# A nanobody against a helical face of an HPt domain

An aspartate on one helix of the HPt domain-containing protein from Fibrobacter intestinalis meets the starting nanobody in two ways: it forms a salt bridge with the CDR3 loop and hydrogen-bonds to that loop's backbone. All structures here are computer models, and all effects on binding are predicted from them, not measured.

Target sequence: MLSLLERFLNKFAADRSIYEQLVKSLAEKDAKGALAASHSLKGMTANLSMLKLSELFARQVAFFRTDRFEEASAMMPEIDDEFHRMIVLIEE

Starting nanobody: QVQLVESGGGLVQAGGSLRLSCAASGRTFGVYTMGWFRQAPGKEREFVAAINRLLDTTYYADSVKGRFTISRDNAKNTVYLQMNSLKPEDTAVYYCAAGHRLYRAYREEDYDYWGQGTQVTVSS

Predicted starting complex, target first:
């Protein structure tokens, strides 16, 4: 039986997978792939009411769209802090 | 909920080698970093080494660089700490740690899960 909890966990699992894609795209200097992943994460985190994460990704997308790759990349410690906080909350 | 089990500790003479293992089990999805800390009697626990699964990067405390090597077996969710050229000052309880952080993973607060520790004793 698929519960609301199971549906939420499936959507969050997709978020984590795309987050890994973002991190790998940044490591490879793939600005197009990083933008696509960041933009997808902005929408998905908004749908899950993770509003702080969604705001961070919106700022990161704005950097990517204005050719400010290094500034977008420099956001990752802050994004990682918030993503980690959400992982811990969900596992508790 | 991740469980970490250390093994490989023991008594060794100075100049010798030991290999520590740490196996992770449970909900390991999104566990990106595993590492080792150590605590000598009467001292605070200190960072030793860490490996990042996703970025495939390693970090070492200055006191162990060139002597210790961290590695992993992704299929087994296991990390290893090869400790060579051991010195009496390496004597400590060694703790495995794991976390979801990709960045800034060299402080205790950067890790979410901890093992119970394994004793390493280096005699002169």
């Amino acid at each position: 039986m698929l519960s609301l909890l199971e549906r939420f966990l499936n959507k969050f699992a997709a978020d984590r997978s795309i987050y890994e894609q973002l991190v790998k795209s940044l490591a490879e200097k793939d600005a197009k792939g990083a933008l696509a992943a960041s933009h997808s994460l902005k929408g998905m985190t908004a749908n899950l009411s993770m509003l702080k994460l969604s705001e961070l990704f919106a700022r990161q997308v704005a950097f990517f769209r204005t050719d400010r790759f290094e500034e977008a990349s420099a956001m990752m410690p802050e994004i990682d802090d918030e993503f980690h906080r959400m992982i811990v909350l969900i596992e508790e | 909920q991740v469980q970490l089990v250390e093994s490989g500790g023991g008594l060794v003479q100075a100049g010798g080698s030991l290999r520590l293992s740490c196996a992770a089990s449970g909900r390991t999805f999104g566990v990106y970093t595993m590492g080792w800390f150590r605590q000598a009697p009467g001292k605070e626990r200190e960072f030793v080494a860490a490996i990042n699964r996703l970025l495939d990067t390693t970090y070492y405390a200055d006191s162990v660089k060139g002597r210790f090597t961290i590695s992993r077996d992704n299929a087994k969710n296991t990390v290893y700490l090869q400790m060579n050229s051991l010195k009496p000052e390496d004597t400590a309880v060694y703790y495995c740690a794991a976390g979801h952080r990709l960045y800034r993973a060299y402080r205790e607060e950067d890790y979410d899960y901890w093992g119970q520790g394994t004793q390493v004793t280096v005699s002169s």

Numbering is sequential along each chain, not by an antibody scheme, and the target's aspartate is Asp80. Mutated residues always belong to the binder, and their contact partners to the target. Each trial modifies the incumbent, the best design so far, and is compared with it.

## 1. Tyr32 to Phe, Tyr103 to Trp

Tyr32 packs against Glu20 and hydrogen-bonds to it. Tyr103 rests on Met76 and Asp80, with a backbone hydrogen bond to the latter. The pair is predicted to impair binding and is dropped. No reliable pose emerges, so either the lost hydroxyl at 32 or the larger ring at 103 could be responsible.

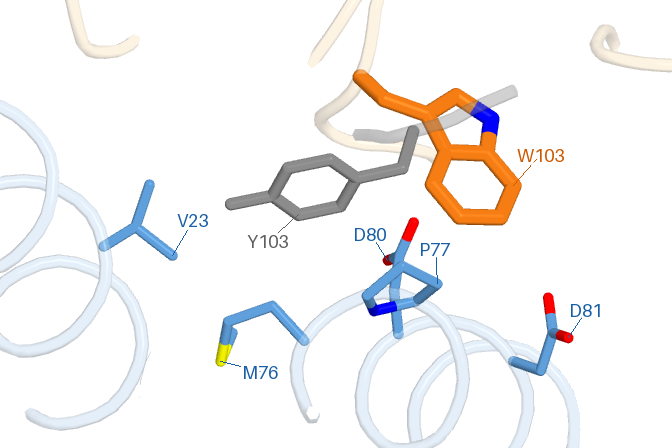
Tyr103 to Trp near target Val23, Met76 and Asp80, with the old side chain gray, the new one orange and target residues blue. Throughout, dashed lines are the polar contacts of just the one model drawn; the discussion ignores those that don't recur across predictions.

## 2. Phe29 to Ser

Phe29, in CDR1, lies against Arg16 and bonds to it through the backbone. Serine is predicted to improve binding greatly, giving a new incumbent. Ser29 only grazes Arg16, which now contacts binder Tyr32. Removing the bulky ring may let the loop settle more comfortably.

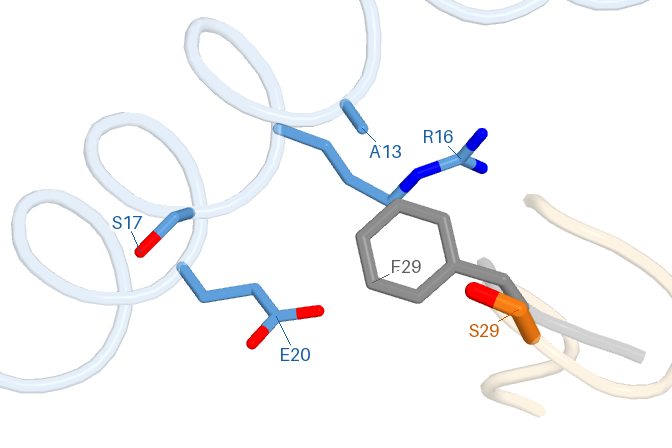
Phe29 to Ser near target Ala13, Arg16 and Glu20.

## 3. Leu55 to Phe, Tyr103 to Arg

Leu55 touches Val23, while Tyr103 now spans Val23, Met76 and Asp80. Together the mutations are predicted to impair binding severely, and neither is kept. The variant cannot be placed confidently. A charge beside nonpolar Met76 may be costly, but Phe55 could also contribute.

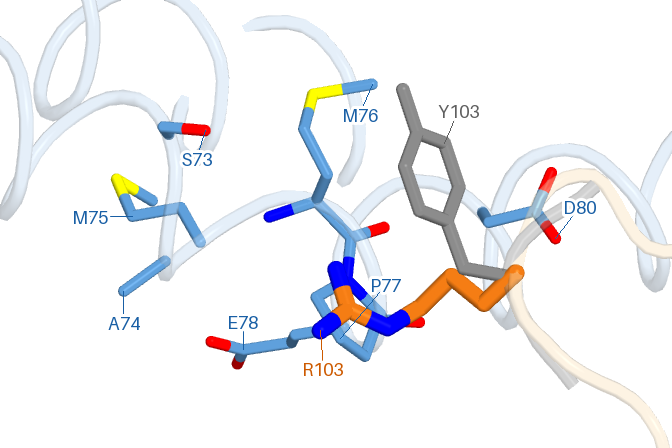
Tyr103 to Arg, overlaid on the incumbent's pose, near target Met76, Pro77 and Asp80.

## 4. Leu55 to Tyr, Arg104 to Phe

Leu55 sits against Val23, and Arg104 forms a salt bridge with Asp81. This combination is predicted to impair binding greatly, so the incumbent stands. The pose is uncertain, leaving crowding at 55 and the lost charge pair as possible causes.

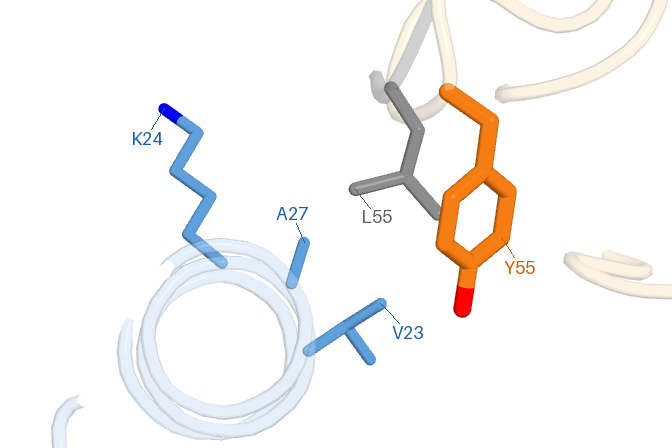
Leu55 to Tyr near target Val23, Lys24 and Ala27.

## 5. Tyr32 to Asp, Leu55 to Glu

Tyr32 contacts Arg16 and Glu20, and Leu55 contacts Val23. The two acids are predicted to impair binding sharply and are discarded. No dependable complex is modelled. Repulsion from target Glu20 is plausible, as is the cost of stripping water from a carboxylate beside Val23.

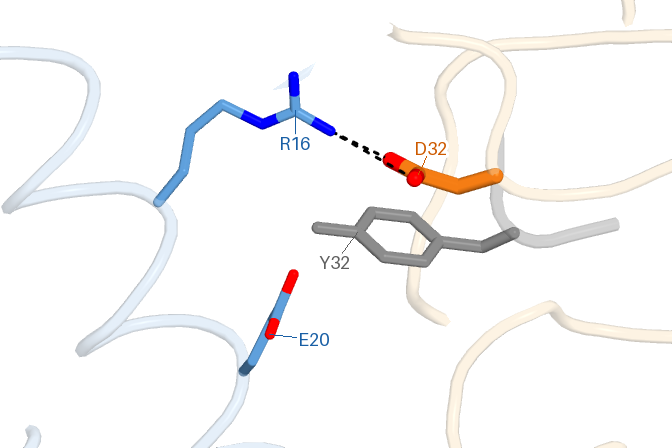
Tyr32 to Asp near target Arg16 and Glu20.

## 6. Leu102 to Arg

Leu102 nestles against Tyr19 and Val23 while its backbone bonds to Asp80. This single mutation is predicted to impair binding severely, so leucine stays. Although the variant has no trustworthy pose, the likely problem is a long, charged side chain in a hydrophobic spot.

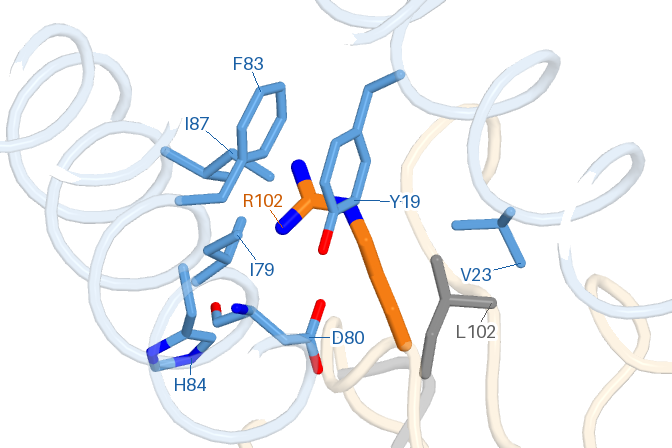
Leu102 to Arg, overlaid on the incumbent's pose, near target Tyr19, Val23 and Asp80.

## 7. His100 to Leu, Tyr106 to Asp

His100 leans on Ile87, whereas Tyr106 has no consistent partner. Predicted binding is essentially unchanged, and the incumbent remains. Leu100 only brushes His84 and Ile87, Asp106 finds no steady contact, and binder Tyr32 loses its packing against Arg16. Neither replaced side chain appears essential.

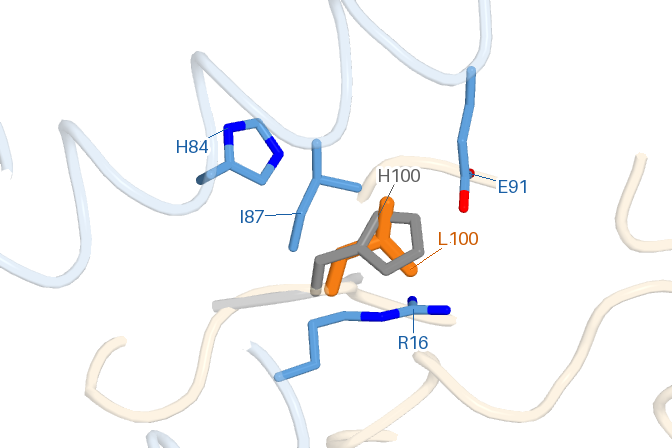
His100 to Leu near target His84 and Ile87.

## 8. Tyr103 to Thr

Tyr103 covers Val23, Met76 and Asp80. Threonine is predicted to impair binding and is not adopted. It keeps the Met76 and Asp80 contacts and adds a hydrogen bond to Asp80, but no longer reaches Val23. The extra bond apparently cannot replace the ring's broad coverage.

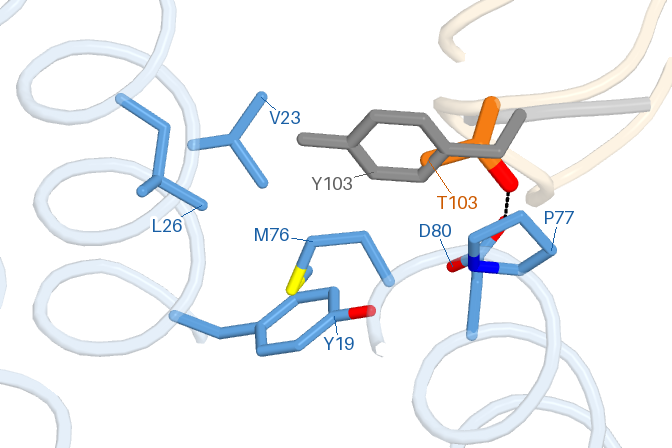
Tyr103 to Thr near target Val23, Met76 and Asp80.

## 9. Val31 to Thr

Val31 makes no lasting contact with the target. The mutation leaves predicted binding about the same and is not carried forward. Thr31, similar in shape, also lacks a partner. Binder Tyr32 again loses its packing against Arg16, suggesting that this contact matters little.

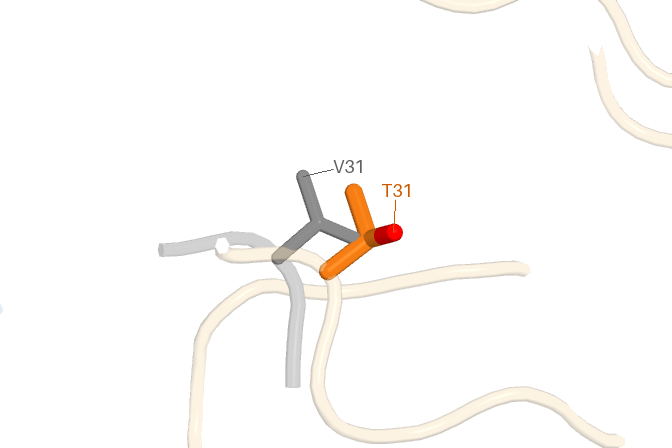
Val31 to Thr, with no target residue close enough to show.

## 10. Tyr103 to Gly

Tyr103 bridges from Val23 to Met76 and Asp80. Glycine is predicted to impair binding greatly, and tyrosine is retained. Gly103 scarcely meets Asp80, although binder Ser29 gains a backbone hydrogen bond to Arg16. Removing the side chain sacrifices packing and probably loosens the loop.

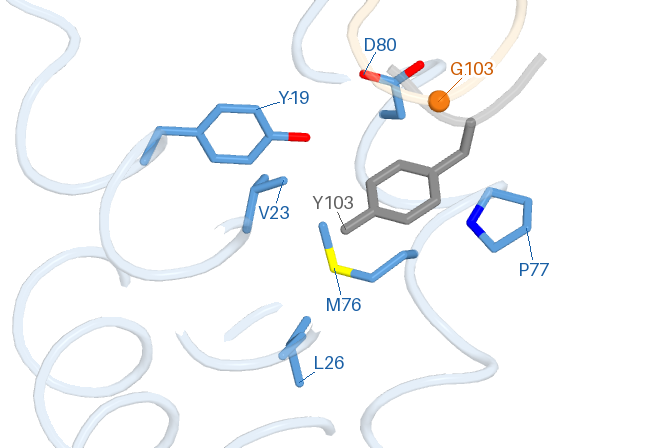
Tyr103 to Gly near target Val23, Met76 and Asp80.

## 11. Arg53 to Trp, Leu55 to Met

Arg53, initially paired with Glu20, has no steady partner in the incumbent, while Leu55 touches Val23. The mutations are predicted to improve binding, and both are kept. Trp53 makes no steady contact, Met55 still touches Val23, and binder Tyr32 stops packing against Arg16. Flexible methionine may fit better, but the contacts do not explain the gain or separate the two mutations.

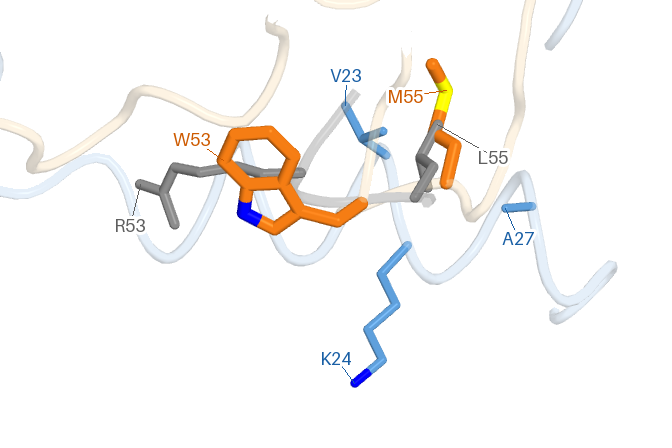
Leu55 to Met and Arg53 to Trp, with target Val23, Lys24 and Ala27.

## 12. Leu102 to Tyr, Tyr103 to Lys

Between them, Leu102 and Tyr103 cover Tyr19, Val23 and Met76, and both bond to Asp80 through the backbone. Replacing them is predicted to impair binding severely, so the incumbent holds. No convincing pose results. Added bulk at 102, charge at 103 or both probably disrupt the hydrophobic fit.

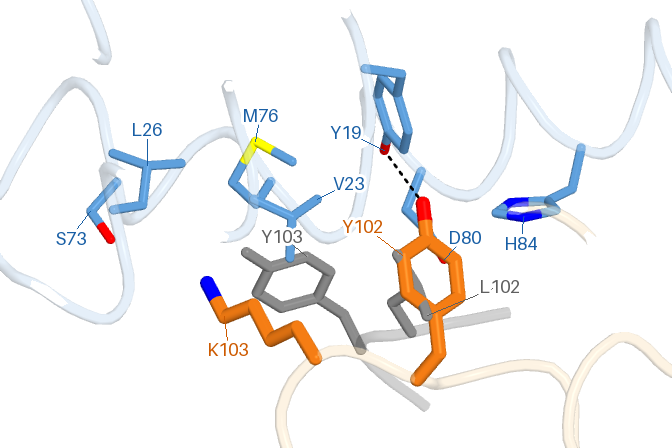
Leu102 to Tyr and Tyr103 to Lys near target Tyr19, Val23, Met76 and Asp80.

## 13. Leu54 to Asn, Arg101 to Met

Leu54 lies against Glu20 and Val23, while Arg101 pairs with Asp81 and rests on His84. The mutations are predicted to impair binding greatly and are dropped. The new pose is unresolved. Reduced hydrophobicity at 54 and the missing charge at 101 are both plausible causes.

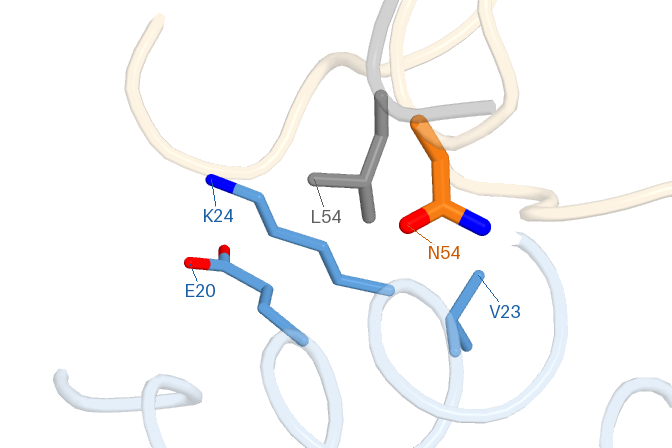
Leu54 to Asn, overlaid on the incumbent's pose, near target Glu20, Val23 and Lys24.

## 14. Ser29 to Tyr, Arg104 to Leu

Ser29 grazes Arg16, and Arg104 packs against Asp81 in a salt bridge. The pair is predicted to impair binding sharply and is set aside. Tyr29 only skims Ala13 and Arg16, while Leu104 contacts Pro77 instead of Asp81. Renewed bulk at 29 or lost charge at 104 may account for the decline.

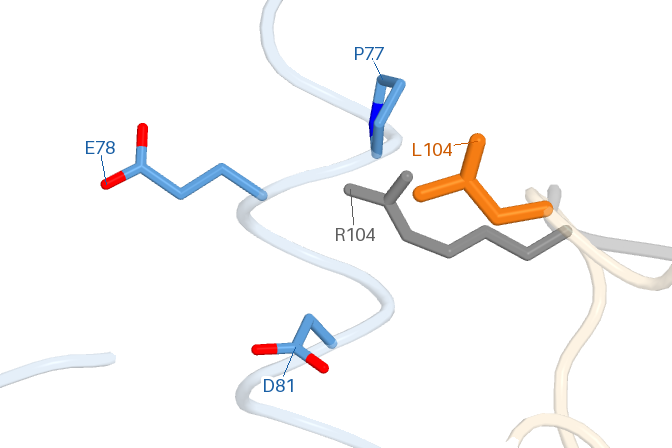
Arg104 to Leu near target Pro77, Glu78 and Asp81.

## 15. Thr57 to Ser

Thr57, in CDR2, has no stable target contact. Serine is predicted to impair binding, so threonine stays. Ser57 also lacks a partner, but binder Tyr103 loses Val23 as binder Arg104 gains Pro77. The effect seems indirect, perhaps a shift in how the nanobody sits.

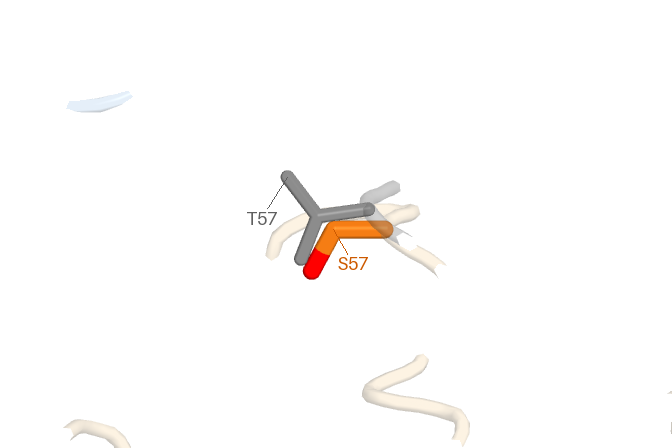
Thr57 to Ser, with no target residue near enough to draw.

## 16. Met55 to Arg, Arg101 to Lys

Met55 touches Val23, while Arg101 forms a salt bridge with Asp81 and lies against His84. Together the mutations are predicted to improve binding greatly, and both enter the incumbent. The new residues preserve those contacts, while binder Arg104 trades its Asp81 salt bridge for packing against Pro77. Arginine's hydrocarbon stem can lie against valine, and lysine retains a positive charge, but the size of the gain is unexplained and neither mutation can be credited alone.

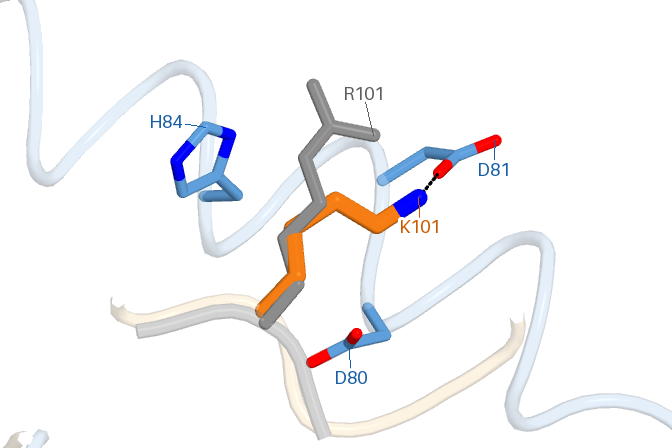
Arg101 to Lys near target Asp80, Asp81 and His84.

## 17. Ser29 to Glu, Tyr103 to Ile

Ser29 lightly contacts Arg16, and Tyr103 spans Val23, Met76 and Asp80. This pair is predicted to impair binding and is not kept. Glu29 still only grazes Arg16. Ile103 keeps Met76 and Asp80 and gains Pro77, but loses Val23. Binder Lys101 adds packing against Asp80, and binder Asp110 approaches target Asp81. Shorter reach at 103 or repulsion between those acids may be responsible.

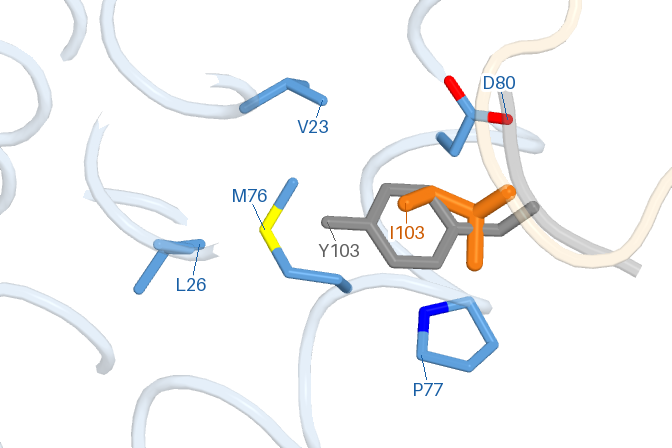
Tyr103 to Ile near target Val23, Met76, Pro77 and Asp80.

## The resulting design

The best design comes from trial 16 and is predicted to bind far better than the start, with a confidently modelled interface. It carries Phe29 to Ser, Arg53 to Trp, Leu55 to Arg and Arg101 to Lys.

Final sequence: QVQLVESGGGLVQAGGSLRLSCAASGRTSGVYTMGWFRQAPGKEREFVAAINWLRDTTYYADSVKGRFTISRDNAKNTVYLQMNSLKPEDTAVYYCAAGHKLYRAYREEDYDYWGQGTQVTVSS

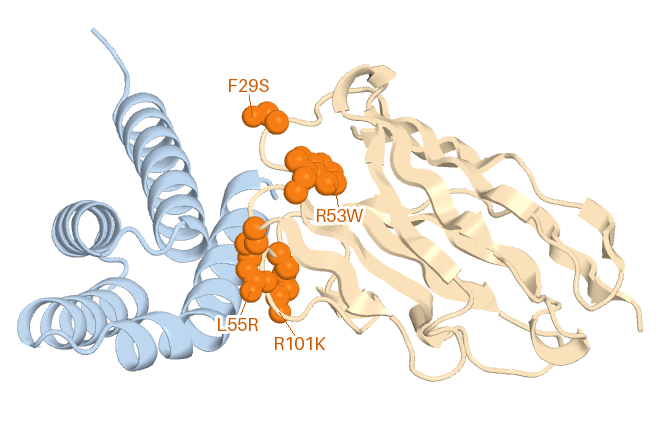
The final complex, with the target pale blue, the binder pale orange and side chains that differ from the start as orange spheres.

## What this target wants

The predictions favor an interface centered on binder Leu102 and Tyr103, whose side chains cover target Tyr19, Val23 and Met76 while their backbones bond to Asp80. Every variant that alters either residue fares worse.

Around this core, they favor a small residue at binder position 29 and a positive charge at 101, facing Asp81. At 55, flexible methionine or arginine appears to suit Val23, although the evidence for 55 and 101 comes only from paired mutations. The best design also retains Tyr32 bonded to Glu20, hydrophobic Leu54 against Val23, Arg104 beside Pro77, and Thr57 away from direct contact.

The predictions argue against charge at 102 and against shrinking 103. Less certainly, they disfavor charge at 103, aromatic rings at 55, acids at 32 or 55, and neutral replacements at 101 or 104.